Side-chain changes in a minibinder against the chi subunit of DNA polymerase III

The target was the chi subunit of DNA polymerase III from Pseudomonadota.

Target sequence: MTEIDFYSGGGDRLHTACRLVATAVRKGFKVMIYAPDMATVEQIDKLLWTFSATDFIPHCQTDDKLAEFTPVTLSDSGRNPPHDDVLLNLGPENPPFFSRFRRLIEIAGNTDEDTQAARKRYRFYQDRGYEIRHHRLGAV

Starting binder: NEEEAIKELRKLARRISKRALKRAGLDPKEALPYMTGMPGFNLWSEEDKKEFKKEREKILKKYQ

In silico complex, binder last:
Amino acid sequence: MTEIDFYSGGGDRLHTACRLVATAVRKGFKVMIYAPDMATVEQIDKLLWTFSATDFIPHCQTDDKLAEFTPVTLSDSGRNPPHDDVLLNLGPENPPFFSRFRRLIEIAGNTDEDTQAARKRYRFYQDRGYEIRHHRLGAV
Amino acid sequence: NEEEAIKELRKLARRISKRALKRAGLDPKEALPYMTGMPGFNLWSEEDKKEFKKEREKILKKYQ
Repeated sequence: MTEIDFYSGGGDRLHTACRLVATAVRKGFKVMIYAPDMATVEQIDKLLWTFSATDFIPHCQTDDKLAEFTPVTLSDSGRNPPHDDVLLNLGPENPPFFSRFRRLIEIAGNTDEDTQAARKRYRFYQDRGYEIRHHRLGAV
Repeated sequence: NEEEAIKELRKLARRISKRALKRAGLDPKEALPYMTGMPGFNLWSEEDKKEFKKEREKILKKYQ
């Protein structure tokens, strides 16, 4: 049963995603980042190249032929994932395919719209009996 | 000029990925024609990773 890690209080959703992905990769996990909105895909791609002066996150699109040899992939559809390890959700709704992954990373974000959507996702998982670990990040 | 830095980073990653593919016995023309990002990173050697890290730092300083 998919384990859900839900993060809040970390500021901007996309920068939080980069930090969490970097940590997951250092721990040896493979991550698929899902974003059904193309603007979000473009934004997270740019951040992954440059978000840290010293660390980089190796990534490609999920449909690249070498996706299986790449620790992080970006997907706007969720089709044909190269692994079943970690899914990171950057969409407003629960990914319909999330239960195929061992772990789901959710991020509340810091706007009113983001937090409202995140509450609906949290309730969806909770109502269905998923184990949710809630992490409050220290955004000072 | 973040866009220029990313263009240089993509070129660097593609060059290193091409070299890593050849070392692994894979044809870069078949694997890379629509490459985005850093596909095949798990095929990179430790020297490839060190080179990318070093050259990335230079590129980011150039455009900061």

All structures and binding effects described here were predicted by computation, not measured in a laboratory.

From what the model said, A13G+G37A likely diminished binding greatly. Binder A13, in the first helix, had rested against target W49, while G37 in the binder's loop had grazed target W49 and H59. The mutant could not be placed reliably. Glycine may have loosened the helix, or alanine may have strained the loop, but neither change was tested alone.

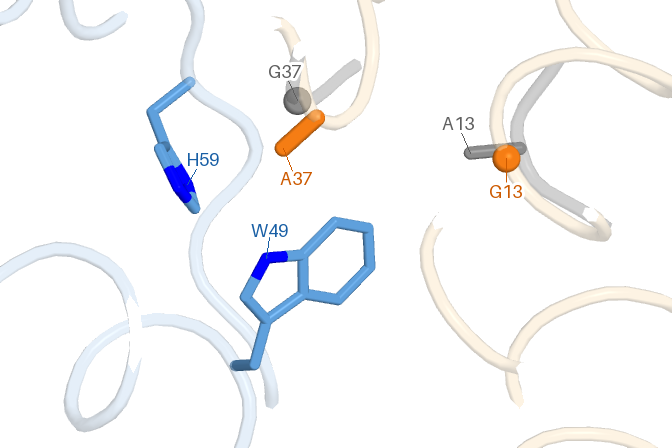
A13G+G37A near target W49 and H59, with old side chains gray, new ones orange and target residues blue. The close-ups each come from a single predicted structure, whose polar contacts are dashed; the text follows the consensus of the predictions, so the two can differ.

N42D appeared beneficial to predicted binding, and this mutant replaced the starting design as the incumbent, the best so far. Both residues at this loop position packed against target F69 and shared a backbone hydrogen bond with it. Aspartate gave up a second hydrogen bond to F69 but formed a salt bridge with target K30, suggesting that a negative charge beside this lysine was worth the trade.

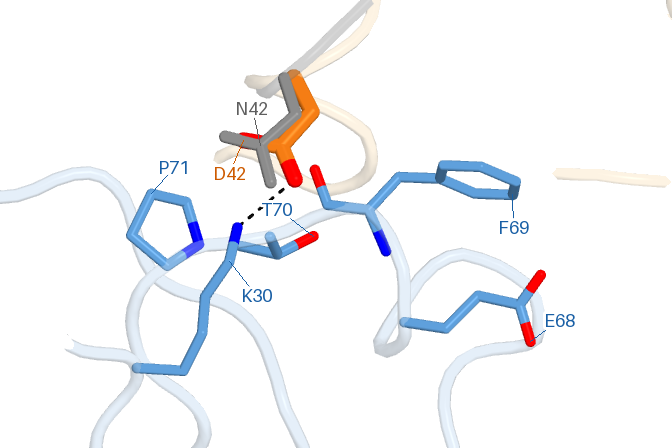
N42D with target K30, E68, F69, T70 and P71.

Put simply, E30D+F52M was predicted to make the binder stick less tightly than the incumbent. In the binder's loop, D30 turned a glancing contact with target K65 into a salt bridge and also touched target L66. In its second helix, however, M52 reached only target F56, where phenylalanine had also covered W49, and binder P39 lost target C60 and D64. The lost packing may have outweighed the new charge pair.

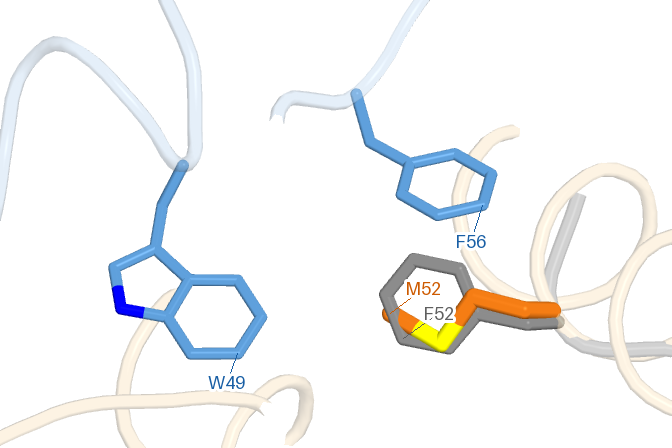
F52M beside target W49 and F56.

According to the model, I6F+K53N likely weakened binding severely. Binder I6, in the first helix, had nestled against target K46, W49 and T50, and binder K53, in the second, had lain against target F56. No dependable complex emerged. The larger ring may have crowded its site, or the shorter asparagine may have left F56 less covered.

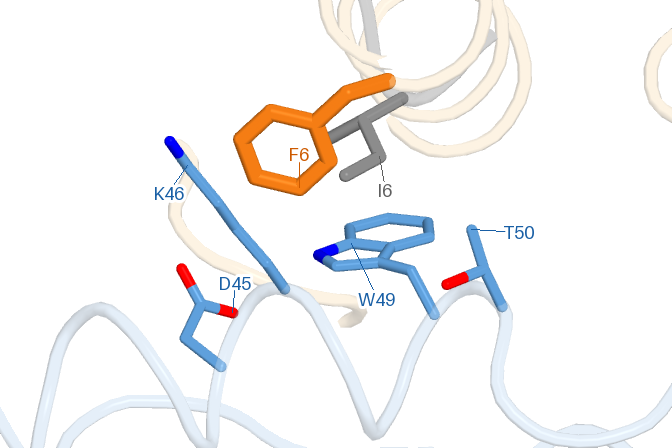
I6F with target D45, K46, W49 and T50.

F41D appeared inconsequential for computed binding and was not kept. The loop phenylalanine had packed against target F56, P58 and P71 and shared a backbone hydrogen bond with F69, whereas aspartate made no lasting contact. Binder P39 and G40 lost contacts too. Meanwhile, binder W44 settled on target F56 and binder K53 paired with target D55, so a rearranged interface may have made up the losses.

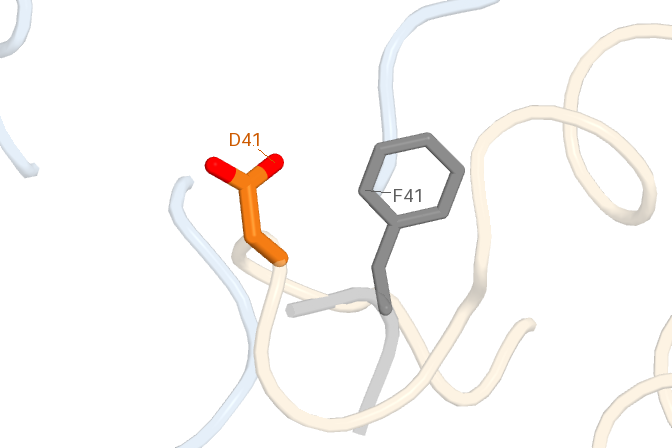
F41D, with the old binder laid onto the new pose.

In short, M38L made the binder hold less tightly in the model. Both loop residues packed against target W49, F56 and P58 and kept a backbone hydrogen bond with target H59. The contacts therefore did not explain the decline, though flexible, unbranched methionine may have fitted this hydrophobic patch better than branched leucine.

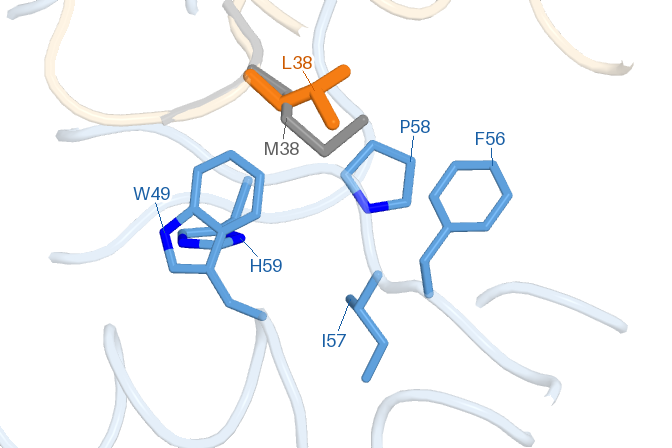
M38L among target W49, F56, I57, P58 and H59.

The model indicated that P39R likely had little effect on binding, so the incumbent stayed. The loop proline had touched target C60, D64 and L66. Arginine kept the latter two and added a salt bridge to D64, while binder M35 gained packing on target V41, D45 and Q61. Binder M38, however, lost its backbone hydrogen bond with target H59, which may have offset those gains.

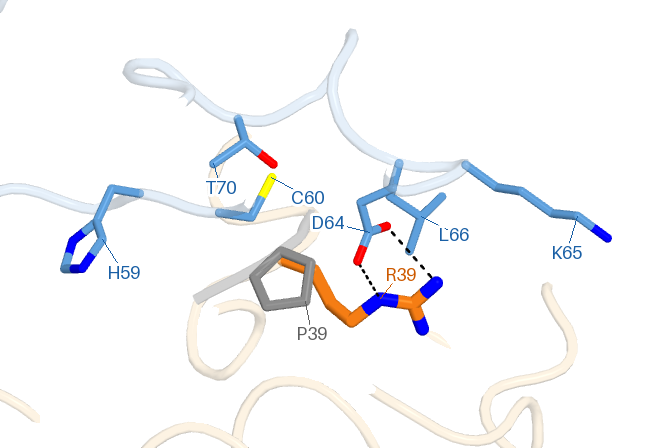
P39R with target H59, C60, D64, K65, L66 and T70.

L43P appeared highly detrimental to predicted binding. Leucine in the binder's loop had leaned on target F69, and with proline the model found no convincing way to seat the binder. Proline restricts the backbone and lacks an amide hydrogen, so it may have distorted the stretch where binder F41 and D42 bonded to the target backbone.

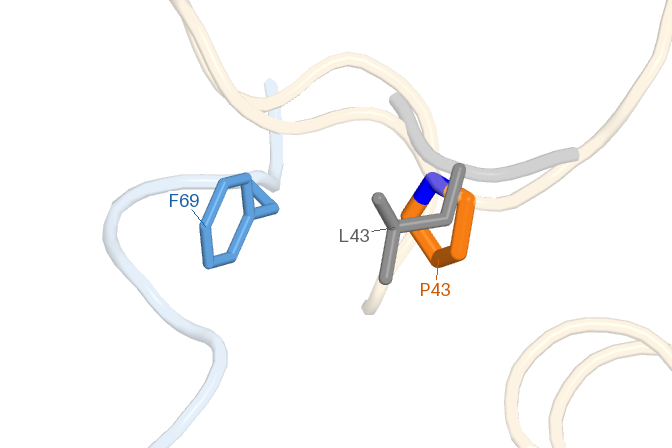
L43P near target F69, with the mutant laid onto the earlier design's pose.

Put plainly, A31L+Y34K was expected to make the binder stick more tightly, and both loop changes joined N42D in the incumbent. Binder A31 had touched only target L66, whereas the longer leucine reached K65 as well. Neither tyrosine nor lysine at binder position 34 contacted the target consistently, and binder P39 lost target D64. Broader nonpolar packing was a plausible reason for the gain, but neither change could be credited separately.

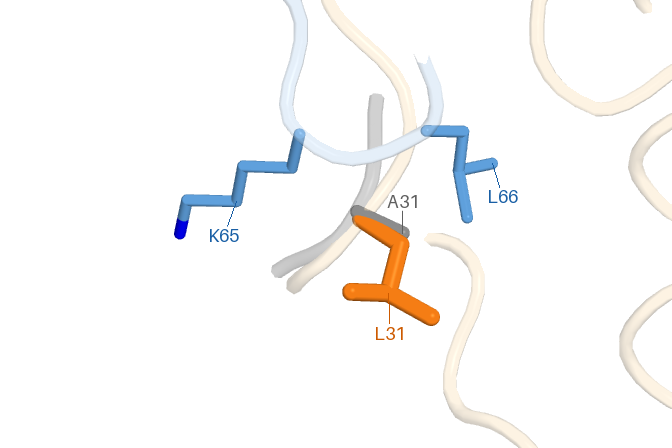
A31L beside target K65 and L66.

Going by the model, R10A+R56P likely reduced binding sharply. Binder R10 had formed a salt bridge with target D45 and packed against W49. Binder R56 had hydrogen-bonded to the backbone of target W49, S52, A53 and D55 and rested on F56. The mutant's position on the target was uncertain. It had lost an arginine from each helix, and proline may also have disrupted the second helix.

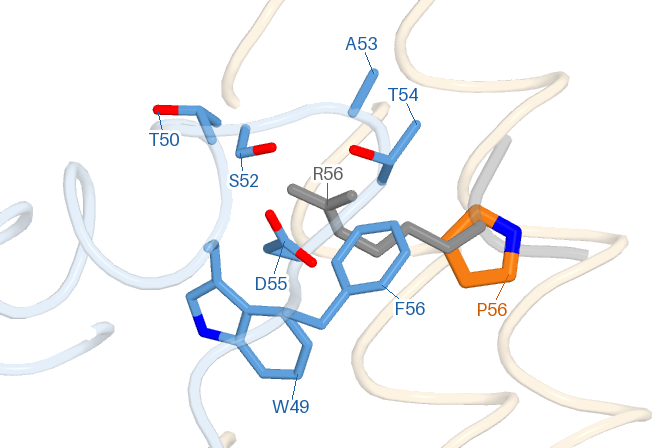
R56P with target W49, T50 and S52 through F56.

S17N appeared favorable for modelled binding and was carried into the incumbent. Neither residue at this position in the first helix held a steady contact with the target. Elsewhere, binder L43 gained packing on target F69, while binder P39 lost it on target L66. The contacts offered no clear explanation, although asparagine may have acted indirectly on how the loop sat.

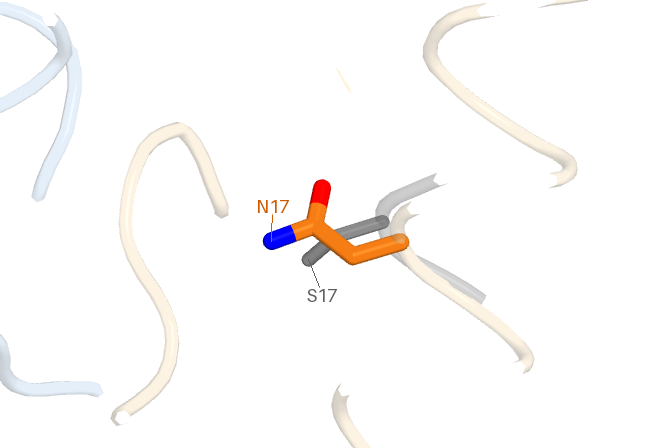
S17N, with no target residue close enough to be drawn.

In simple terms, K49W+F52I was predicted to make the binder stick far less tightly. In the second helix, lysine had only brushed target F56, and the tryptophan replacing it packed against both F56 and P58. Binder I52 kept target F56 but lost target W49. The binder's loop contacts also shifted, with gains at T36 and P39 and a loss at P33. Both mutants that replaced binder F52 thus lost the same contact and fared worse, hinting that its ring mattered, though each carried a second change.

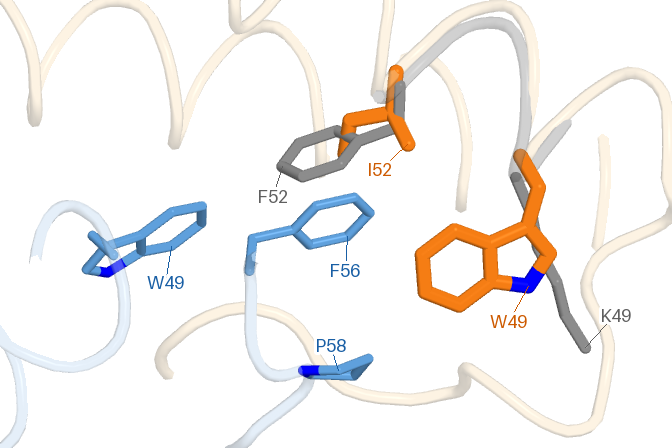
K49W+F52I with target W49, F56 and P58.

From the model's account, G40A likely diminished binding. The loop glycine had hydrogen-bonded through its backbone to target T70, whereas alanine merely skimmed target L66 and F69. Binder L31, P33 and L43 each lost a contact, although P39 and K53 gained some. Glycine can adopt backbone angles that alanine disfavors, so even a methyl group may have reshaped the loop.

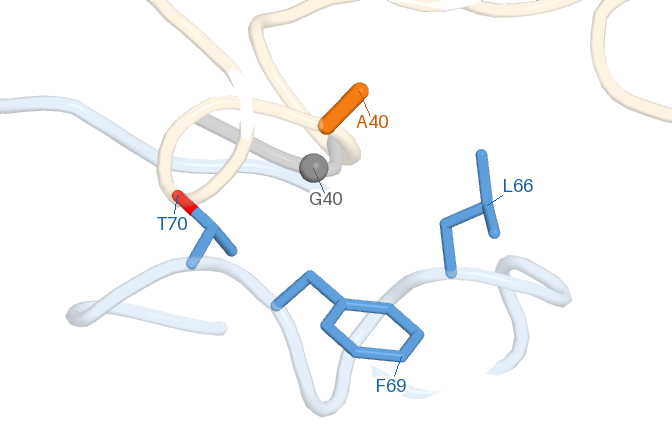
G40A near target L66, F69 and T70.

E57Y appeared to matter little for predicted binding and was not adopted. Glutamate in the binder's second helix had made only fleeting contact with target A53 and T54, and tyrosine just reached A53. This position probably lay too near the edge of the interface for a ring to find useful packing.

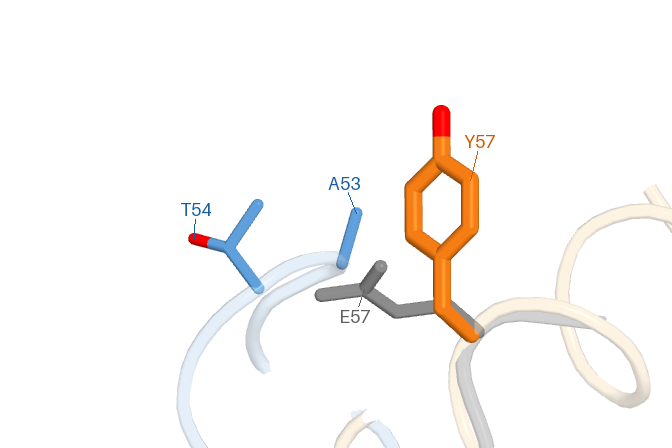
E57Y beside target A53 and T54.

Put simply, L60I left the modelled binder sticking about as before, and the incumbent stood. Both side chains packed from the second helix against target T50, suggesting that this contact tolerated either branching pattern. Binder F52 lost target W49 here without an evident penalty, a caution against blaming that contact alone for the earlier declines.

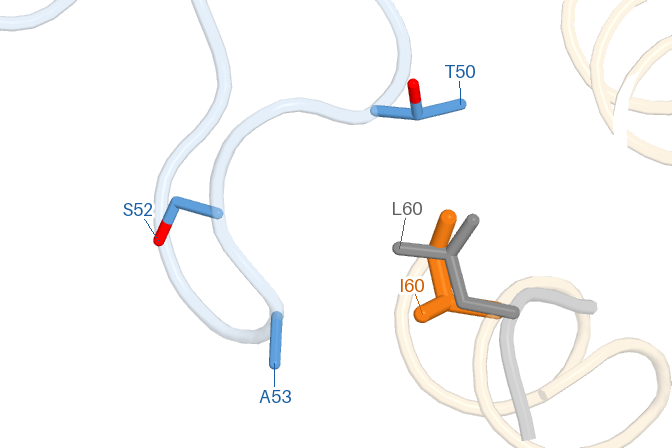
L60I with target T50, S52 and A53.

The model suggested that R56L likely weakened binding greatly. Leucine preserved the packing on target F56 but could not replace arginine's hydrogen bonds to the backbone of target W49, S52 and D55. Binder A13, E30 and L31 also lost contacts, while T36 gained some. Because leucine suits a helix and this change came alone, the result pointed to arginine's polar tip as an important anchor.

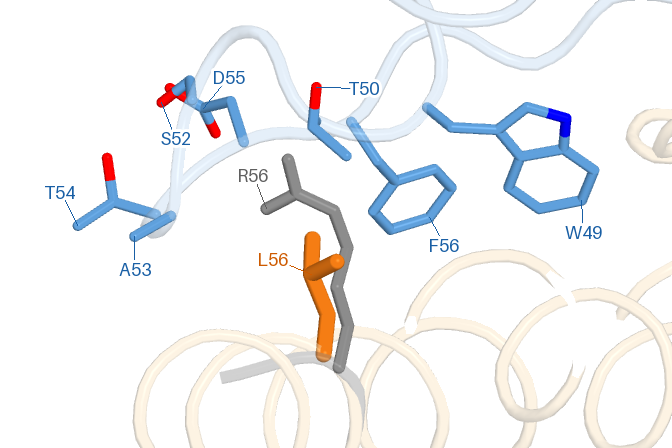
R56L with target W49, T50 and S52 through F56.

The best design overall carried S17N+A31L+Y34K+N42D. Its predicted binding was far better than that of the starting design, and its interface was modelled with confidence.

Final binder: NEEEAIKELRKLARRINKRALKRAGLDPKELLPKMTGMPGFDLWSEEDKKEFKKEREKILKKYQ

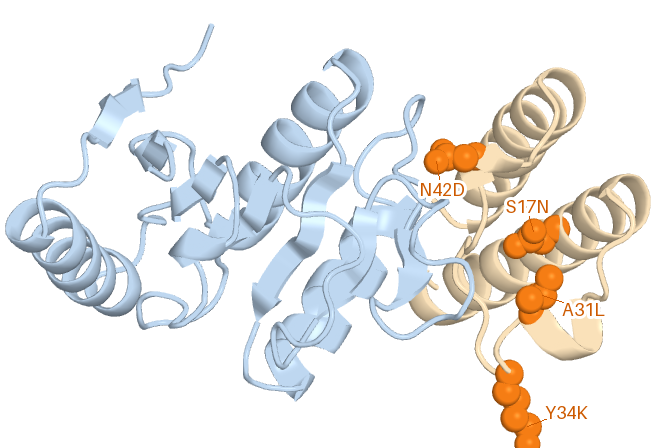
The final complex, with the target pale blue, the binder pale orange and the side chains that differ from the start as orange spheres.

The predictions favored a binder that covered target W49 and F56 with well-fitted nonpolar surface, supplied by binder I6, L9, A13, M38, F41 and F52. Methionine suited position 38 better than leucine, and paired changes tentatively supported isoleucine at 6 and phenylalanine at 52. Along target K65, L66 and F69, the preferred binder loop had leucines at 31 and 43 and glycine at 40. The favored polar anchors were binder R56, bonding to the target backbone, and binder D42, pairing with target K30, with less direct evidence for binder R10 opposite target D45. Binder N17 helped without a steady contact of its own.

The predictions argued against a purely hydrophobic residue at binder position 56, proline at 43 and even a small side chain at 40. They tolerated the changes tried at 39, 41, 57 and 60, and gave little reason to pursue extra salt bridges or aromatic contacts at the cost of existing packing and backbone hydrogen bonds.